# Reading the interface between a minibinder and RNA polymerase subunit F

The surface this binder covers is mostly helical, with tyrosines and other nonpolar side chains set among polar and charged groups. It belongs to DNA-directed RNA polymerase subunit F from Acidilobus, and the binder is a 93-residue minibinder. Nothing here is measured: every structure and outcome is a computed prediction.

Target sequence: MLRRIESRRYLTYAEARKILEDRVAESGGALNPTQDRTWQYLRLFGNIDPGTAREAVDELVKGGIPEYLAVELVNMCPNEDGYINTILSSEEGLKINEELLGKVREVLSKACAQQGQ

Starting binder: SLIEEFADAMRKRYGGKVDDALKKIEDLAEKVKNMSKKEFIDTMKEITRLMNKAGVDLAIQLLIKQAFIYAHSGKQKYFKELMEFIIDVLENQ

Predicted complex (target, then binder):
């Protein structure tokens, strides 16, 4: 059972893609126009393993990053500190220092290696 | 006119309170390919402030940030696809 309904949990693109793929398999491929556009979008961006994506999110949250930003970081796999900083700056009061940036780089380097280069 | 379509969708959803944010976004869209990293970061901080002031949903804000990071980093195809997705979300969500 998904915990999103009972908590403020955000899904990565990889997890959303998995959910939609399961629905396509169950329905024999029938999608309405909105689901079809979402499907095409998720196939473009949600290419890492959903388990790996969730683990990366959880690791970032352990490092003090709010879940909504951890999800954004995993969804984007940014490769430069300036872009990581841009994303993290959405949270007022989050202290962005070299230790935090280093942690983010470490987590994303591992999780994003599977993005198909 | 992808940016015009986006601006129309934003105004329809959020009303005139997004006008200041949209002016900055439209200017960014024109300049983003030639911006320094510092100018881009500073511009995105101001857009974030204006979107927060206007009450733009956090999910929409993060998608906009994602799109313009792609635009600034030279990934124009991803920018286009993401902007089209944002418009769809604004119009159907």
């Amino acid at each position: 059972m998904l915990r999103r309904i009972e908590s403020r949990r955000y899904l990565t693109y990889a997890e959303a893609r998995k959910i939609l793929e399961d629905r396509v398999a169950e329905s024999g491929g029938a999608l309405n126009p909105t689901q079809d556009r979402t499907w095409q979008y998720l196939r473009l961006f949600g290419n890492i393993d959903p388990g790996t994506a969730r683990e990366a999110v959880d690791e970032l949250v352990k490092g003090g990053i709010p879940e909504y930003l951890a999800v954004e970081l995993v969804n984007m796999c940014p490769n430069e500190d300036g872009y990581i900083n841009t994303i993290l700056s959405s949270e007022e009061g989050l202290k962005i220092n070299e230790e935090l940036l280093g942690k983010v780089r470490e987590v994303l380097s591992k999780a994003c290696a599977q993005q198909g280069q | 006119s992808l940016i015009e379509e986006f601006a129309d969708a934003m105004r329809k959803r959020y009303g005139g309170k997004v006008d200041d944010a949209l002016k900055k976004i439209e200017d960014l869209a024109e300049k983003v390919k030639n911006m320094s990293k510092k100018e881009f970061i500073d511009t995105m901080k101001e857009i974030t402030r204006l979107m927060n002031k206007a009450g733009v949903d956090l999910a929409i804000q993060l998608l906009i940030k994602q799109a313009f990071i792609y635009a600034h980093s030279g990934k124009q195809k991803y920018f286009k696809e993401l902007m089209e997705f944002i418009i769809d979300v604004l119009e159907n969500q």

Each round mutates the baseline, meaning the best design so far, and is compared with it.

## 1. L58->R and Y78->E

Q: What impact do L58->R in binder helix 4 and Y78->E in helix 5 have on binding strength?

A: Predicted strength is essentially unaffected, so the baseline stays. Arginine touches target Y68 as leucine does, and glutamate takes over tyrosine's contact with target F45. Their aliphatic stems may stand in for the lost nonpolar surface.

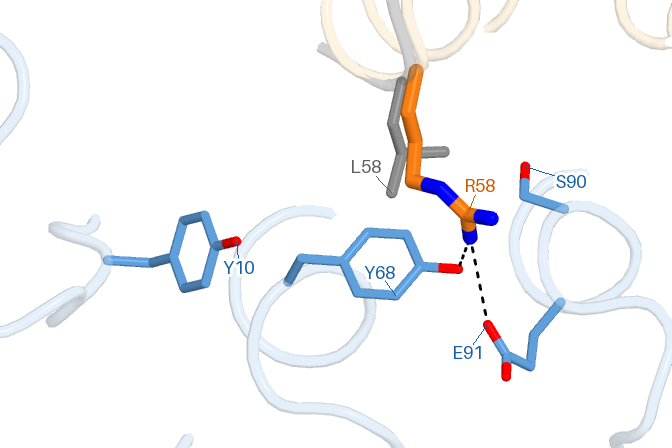
L58->R near target Y10, Y68, S90 and E91, with the old side chain gray, the new one orange and target residues blue. These views use one predicted model apiece and draw its polar contacts as dashes; the text follows the consensus of the predictions, so the two can differ.

## 2. L58->K and F85->L

Q: Is binding increased, decreased or unchanged by L58->K together with F85->L in helix 5?

A: About unchanged in the prediction, and neither is kept. Lysine trades contact with target Y68 for a hydrogen bond to the target's S90 backbone, while leucine still meets target Y41. Binder Q66 loses its hold on target Y13, so gains and losses may cancel.

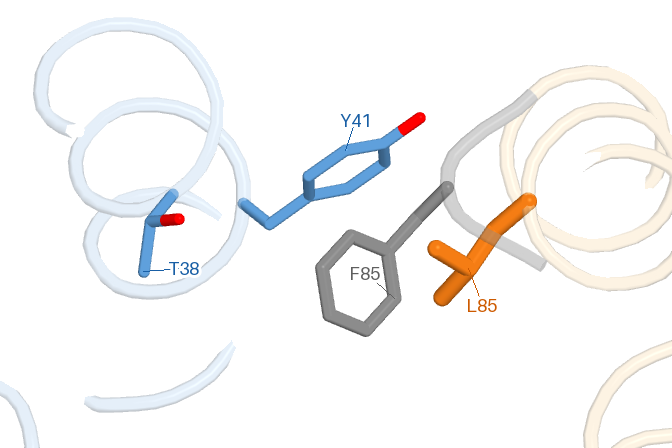
F85->L beside target T38 and Y41.

## 3. L62->A

Q: Does L62->A in helix 4 weaken the interaction?

A: No, the modelled interaction tightens greatly, and this becomes the baseline. Leucine lies against target Y68 and E72, whereas alanine reaches only E72. Elsewhere, binder I41, T48 and L63 newly meet target N85, S90 and Y41, respectively, although binder K65 loses its hydrogen bond to the target's T86 backbone. Trimming the side chain may let the helices settle more closely.

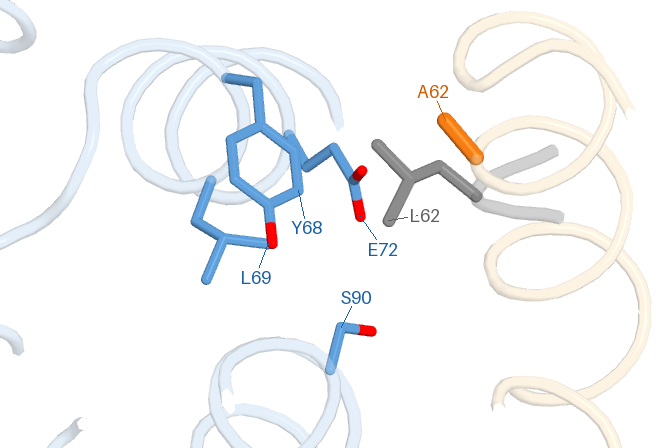
L62->A among target Y68, L69, E72 and S90.

## 4. I69->F

Q: Would you expect I69->F in helix 4 to improve, impair or maintain binding?

A: It is predicted to impair binding, so isoleucine stays. Both side chains touch target M76, Y83, T86 and I87, but with phenylalanine, binder F40 and M44 lose target T86. The ring may crowd this pocket and displace helix 3, despite a new hydrogen bond from binder K45 to target N85.

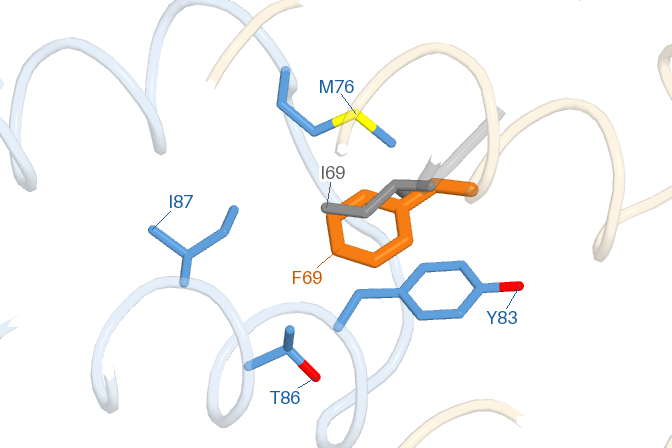
I69->F among target M76, Y83, T86 and I87.

## 5. Y70->R

Q: How does Y70->R in helix 4 affect binding strength?

A: Computed strength hardly moves, and the baseline stands. Like tyrosine, arginine rests against target F45 and M76. Its long stem can presumably cover this nonpolar patch without an aromatic ring.

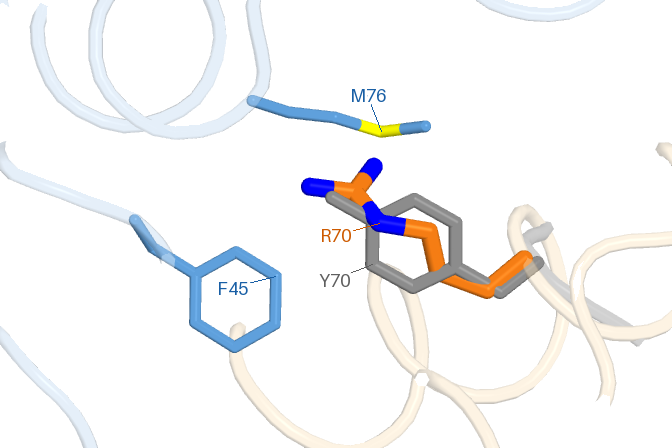
Y70->R beside target F45 and M76.

## 6. I69->L

Q: Should we class binding after I69->L as increased, decreased or unchanged?

A: Sharply decreased in the prediction, so the mutation is dropped. Leucine keeps target Y83 and I87 but loses M76 and T86, and binder Y70 also parts from target M76. Leucine and isoleucine differ only in where they branch, which suggests that this pocket selects for shape as well as hydrophobicity.

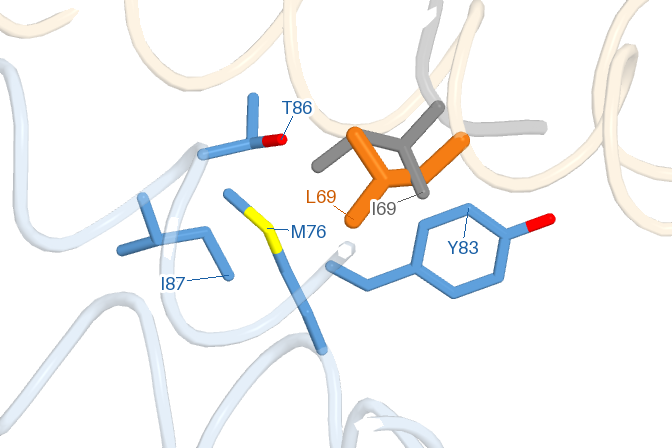
I69->L with target M76, Y83, T86 and I87.

## 7. H72->Y

Q: Does H72->Y in helix 4 loosen the binder's hold?

A: Yes, it weakens the predicted interaction, and histidine stays. Histidine both lies against target Y83 and hydrogen bonds to it, while tyrosine keeps the contact without the bond. The smaller ring probably places its polar atoms where the more distant tyrosine hydroxyl cannot substitute.

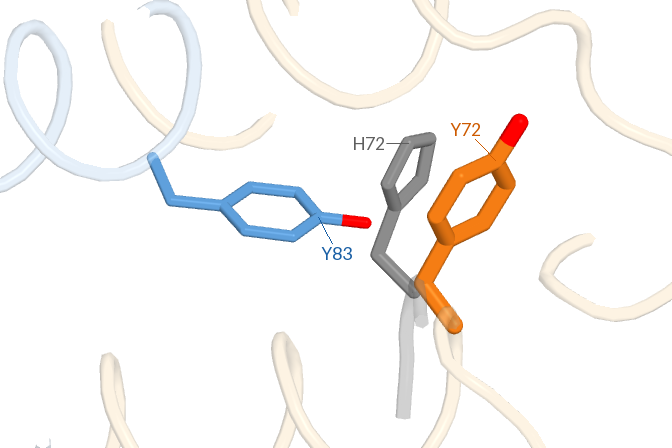
H72->Y next to target Y83.

## 8. K65->R and Y70->L

Q: Are K65->R and Y70->L, both in helix 4, likely to improve, impair or maintain binding?

A: They are expected to impair it, and neither is kept. Arginine preserves lysine's salt bridge to target E72 but loses the hydrogen bond to target S90. Leucine still covers target F45 and M76. The missing bond is a plausible cause, though the paired mutations cannot be judged separately.

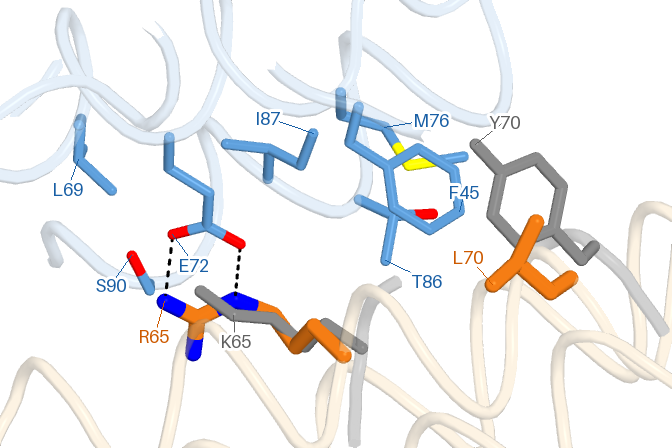
K65->R and Y70->L with target residues including F45, E72, M76 and S90.

## 9. L82->Q

Q: What does L82->Q in helix 5 do to binding strength?

A: Predicted strength increases, and Q82 joins A62 in the baseline. Leucine simply touches target Y41, while glutamine also hydrogen bonds to it. Binder L63 and Q66 give up their own contacts with that tyrosine, so position 82 may be the better place from which to engage it.

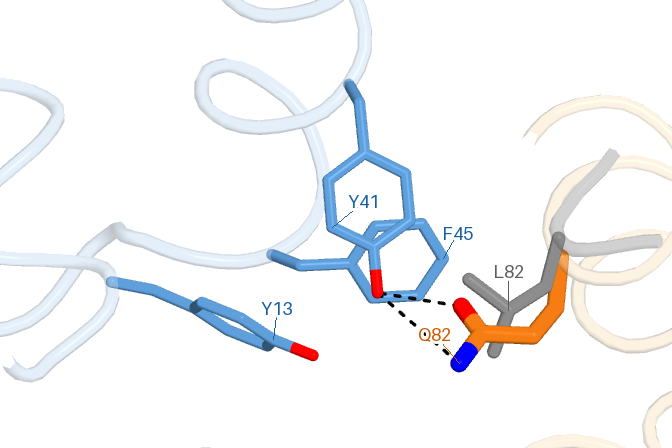
L82->Q near target Y13, Y41 and F45.

## 10. F85->I

Q: Does F85->I leave binding increased, decreased or unchanged?

A: Decreased, as modelled, so phenylalanine stays. Both residues touch target Y41, and the contacts do not explain the difference. Since leucine is tolerated within the pair in round 2, isoleucine's branching near the backbone may suit this helical site less well.

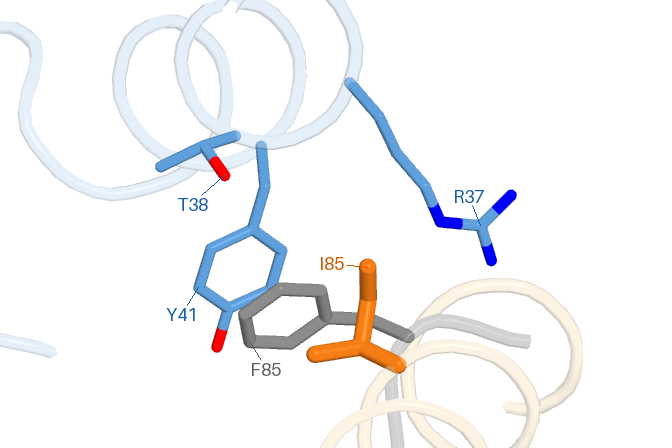
F85->I beside target R37, T38 and Y41.

## 11. Q66->V

Q: Does Q66->V in helix 4 weaken the interaction?

A: Yes, the computed interaction weakens greatly, and the baseline holds. Valine keeps contact with target M76 and adds I87, but cannot make glutamine's hydrogen bond to target Y13. A short, branched side chain may be unable to span this site.

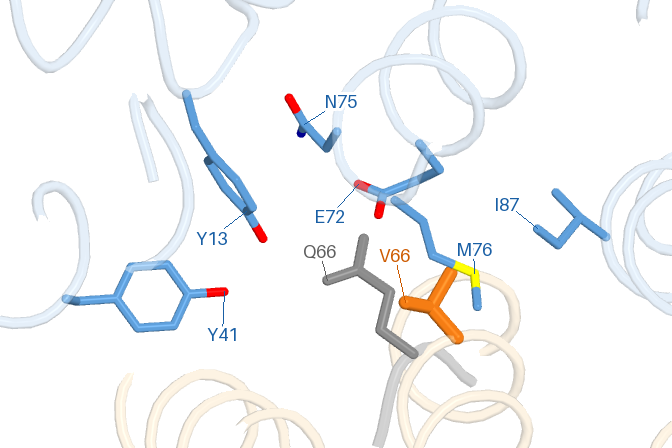
Q66->V among target residues including Y13, M76 and I87.

## 12. F40->S and Q66->L

Q: Would F40->S in helix 3, combined with Q66->L, improve, impair or maintain binding?

A: The pair is predicted to impair it severely and is set aside. Serine makes no lasting contact where phenylalanine covers target Y83 and T86. Leucine retains target M76 but lacks the bond to target Y13, and the binder shifts on the surface. Either loss, or both, could be responsible.

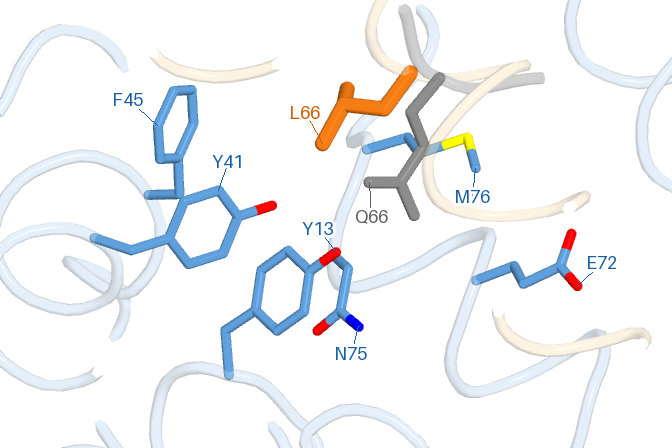
Q66->L among target residues including Y13, N75 and M76.

## 13. N52->K and Q66->F

Q: What is the impact on binding strength of N52->K in helix 3 together with Q66->F?

A: Modelled strength increases, and both enter the baseline. Lysine hydrogen bonds to the backbone of target S90, where asparagine has no consistent partner. Phenylalanine gives up the bond to target Y13 but spreads across Y13, E72, N75 and M76. Its broad ring may fill space that valine and leucine cannot, though neither mutation can be credited alone.

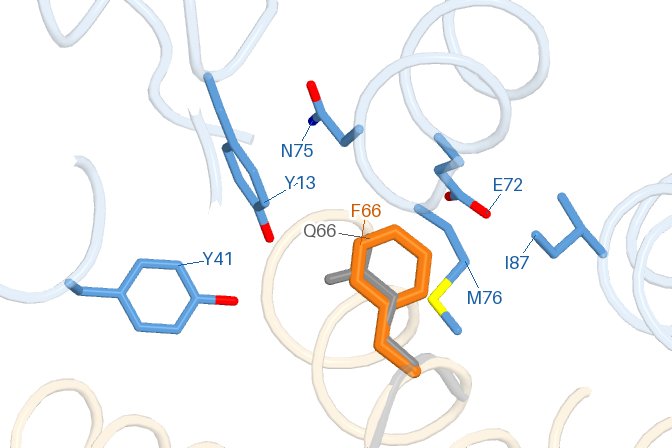
Q66->F with target residues including Y13, E72, N75 and M76.

## 14. L58->V

Q: Is binding increased, decreased or unchanged by L58->V?

A: Practically unchanged in the prediction, so leucine remains. Valine preserves the contact with target Y68. Taken with rounds 1 and 2, this suggests a permissive position.

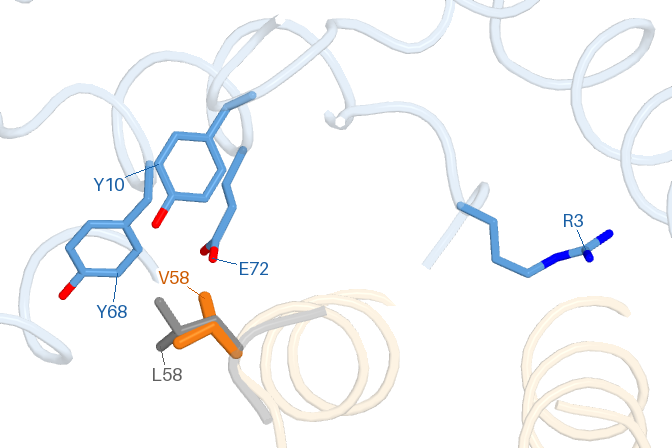
L58->V near target R3, Y10, Y68 and E72.

## 15. A62->P and Q82->L

Q: Do A62->P and Q82->L weaken the interaction?

A: Yes, the predicted interaction weakens, and neither is kept. Proline touches target E72 as alanine does, but lacks the backbone hydrogen that supports a helix. Leucine loses glutamine's bond and contact with target Y41, meeting target F45 instead. Helix strain and the lost bond may both contribute.

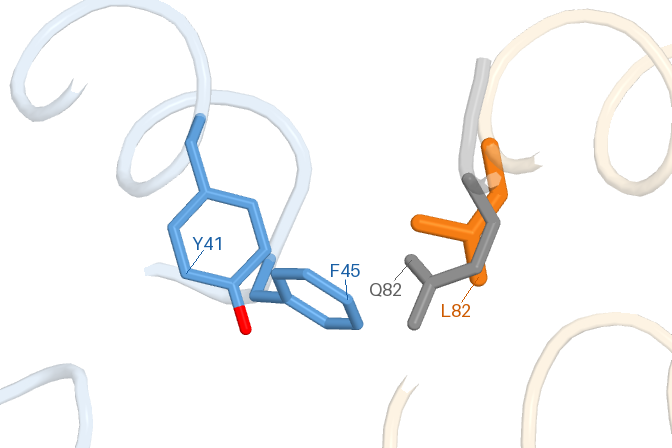
Q82->L beside target Y41 and F45.

## 16. F85->D

Q: Is F85->D likely to improve, impair or maintain binding?

A: It is expected to impair binding greatly, so the baseline stands. Phenylalanine lies against target T38 and Y41. Aspartate still touches Y41 and gains a salt bridge to target R37, but loses T38. Binder D88 already pairs with that arginine, so another charge probably cannot repay the loss of nonpolar surface.

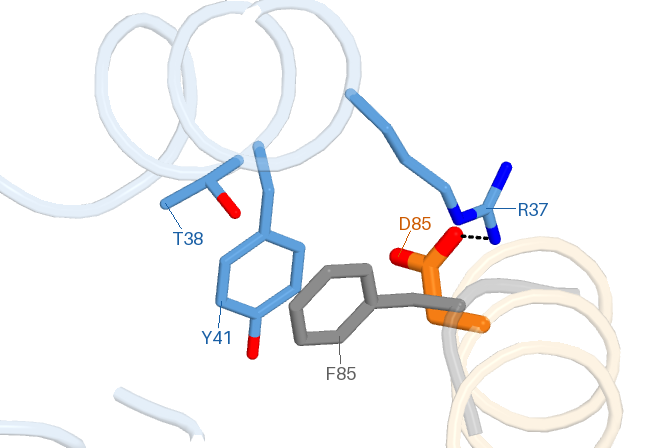
F85->D with target R37, T38 and Y41.

## What this target wants

The best design overall carries N52->K, L62->A, Q66->F and L82->Q, and its predicted binding is far better than that of the start.

Final binder: SLIEEFADAMRKRYGGKVDDALKKIEDLAEKVKNMSKKEFIDTMKEITRLMKKAGVDLAIQALIKFAFIYAHSGKQKYFKEQMEFIIDVLENQ

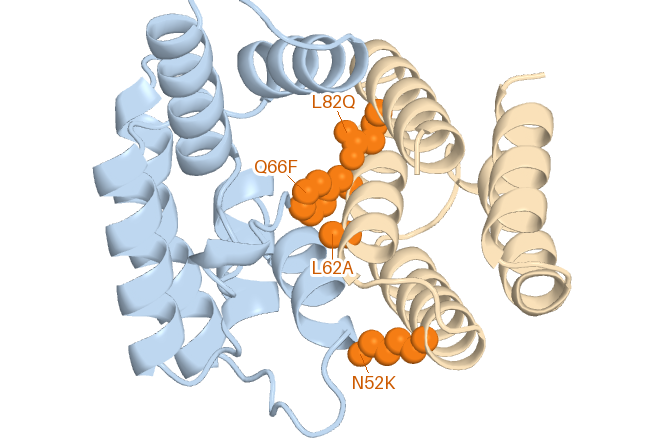
The whole final complex, with the target pale blue, the binder pale orange and side chains that differ from the start as orange spheres.

On binder helix 4, the predictions favor a small alanine at 62, isoleucine at 69 in the pocket around target M76 and Y83, and histidine at 72 bonding to target Y83. With less certainty, since the evidence comes from paired mutations, they favor phenylalanine at binder positions 40 and 66, and lysines at 52 and 65 reaching target S90.

On binder helix 5, they favor engaging target Y41 with both a hydrogen-bonding glutamine at 82 and a nonpolar phenylalanine, or perhaps leucine, at 85. Binder positions 58, 70 and 78 appear more forgiving.

The choices they disfavor in the binder are leucine or phenylalanine at 69, valine at 66, tyrosine at 72, isoleucine or aspartate at 85, and leucine or possibly proline at 62.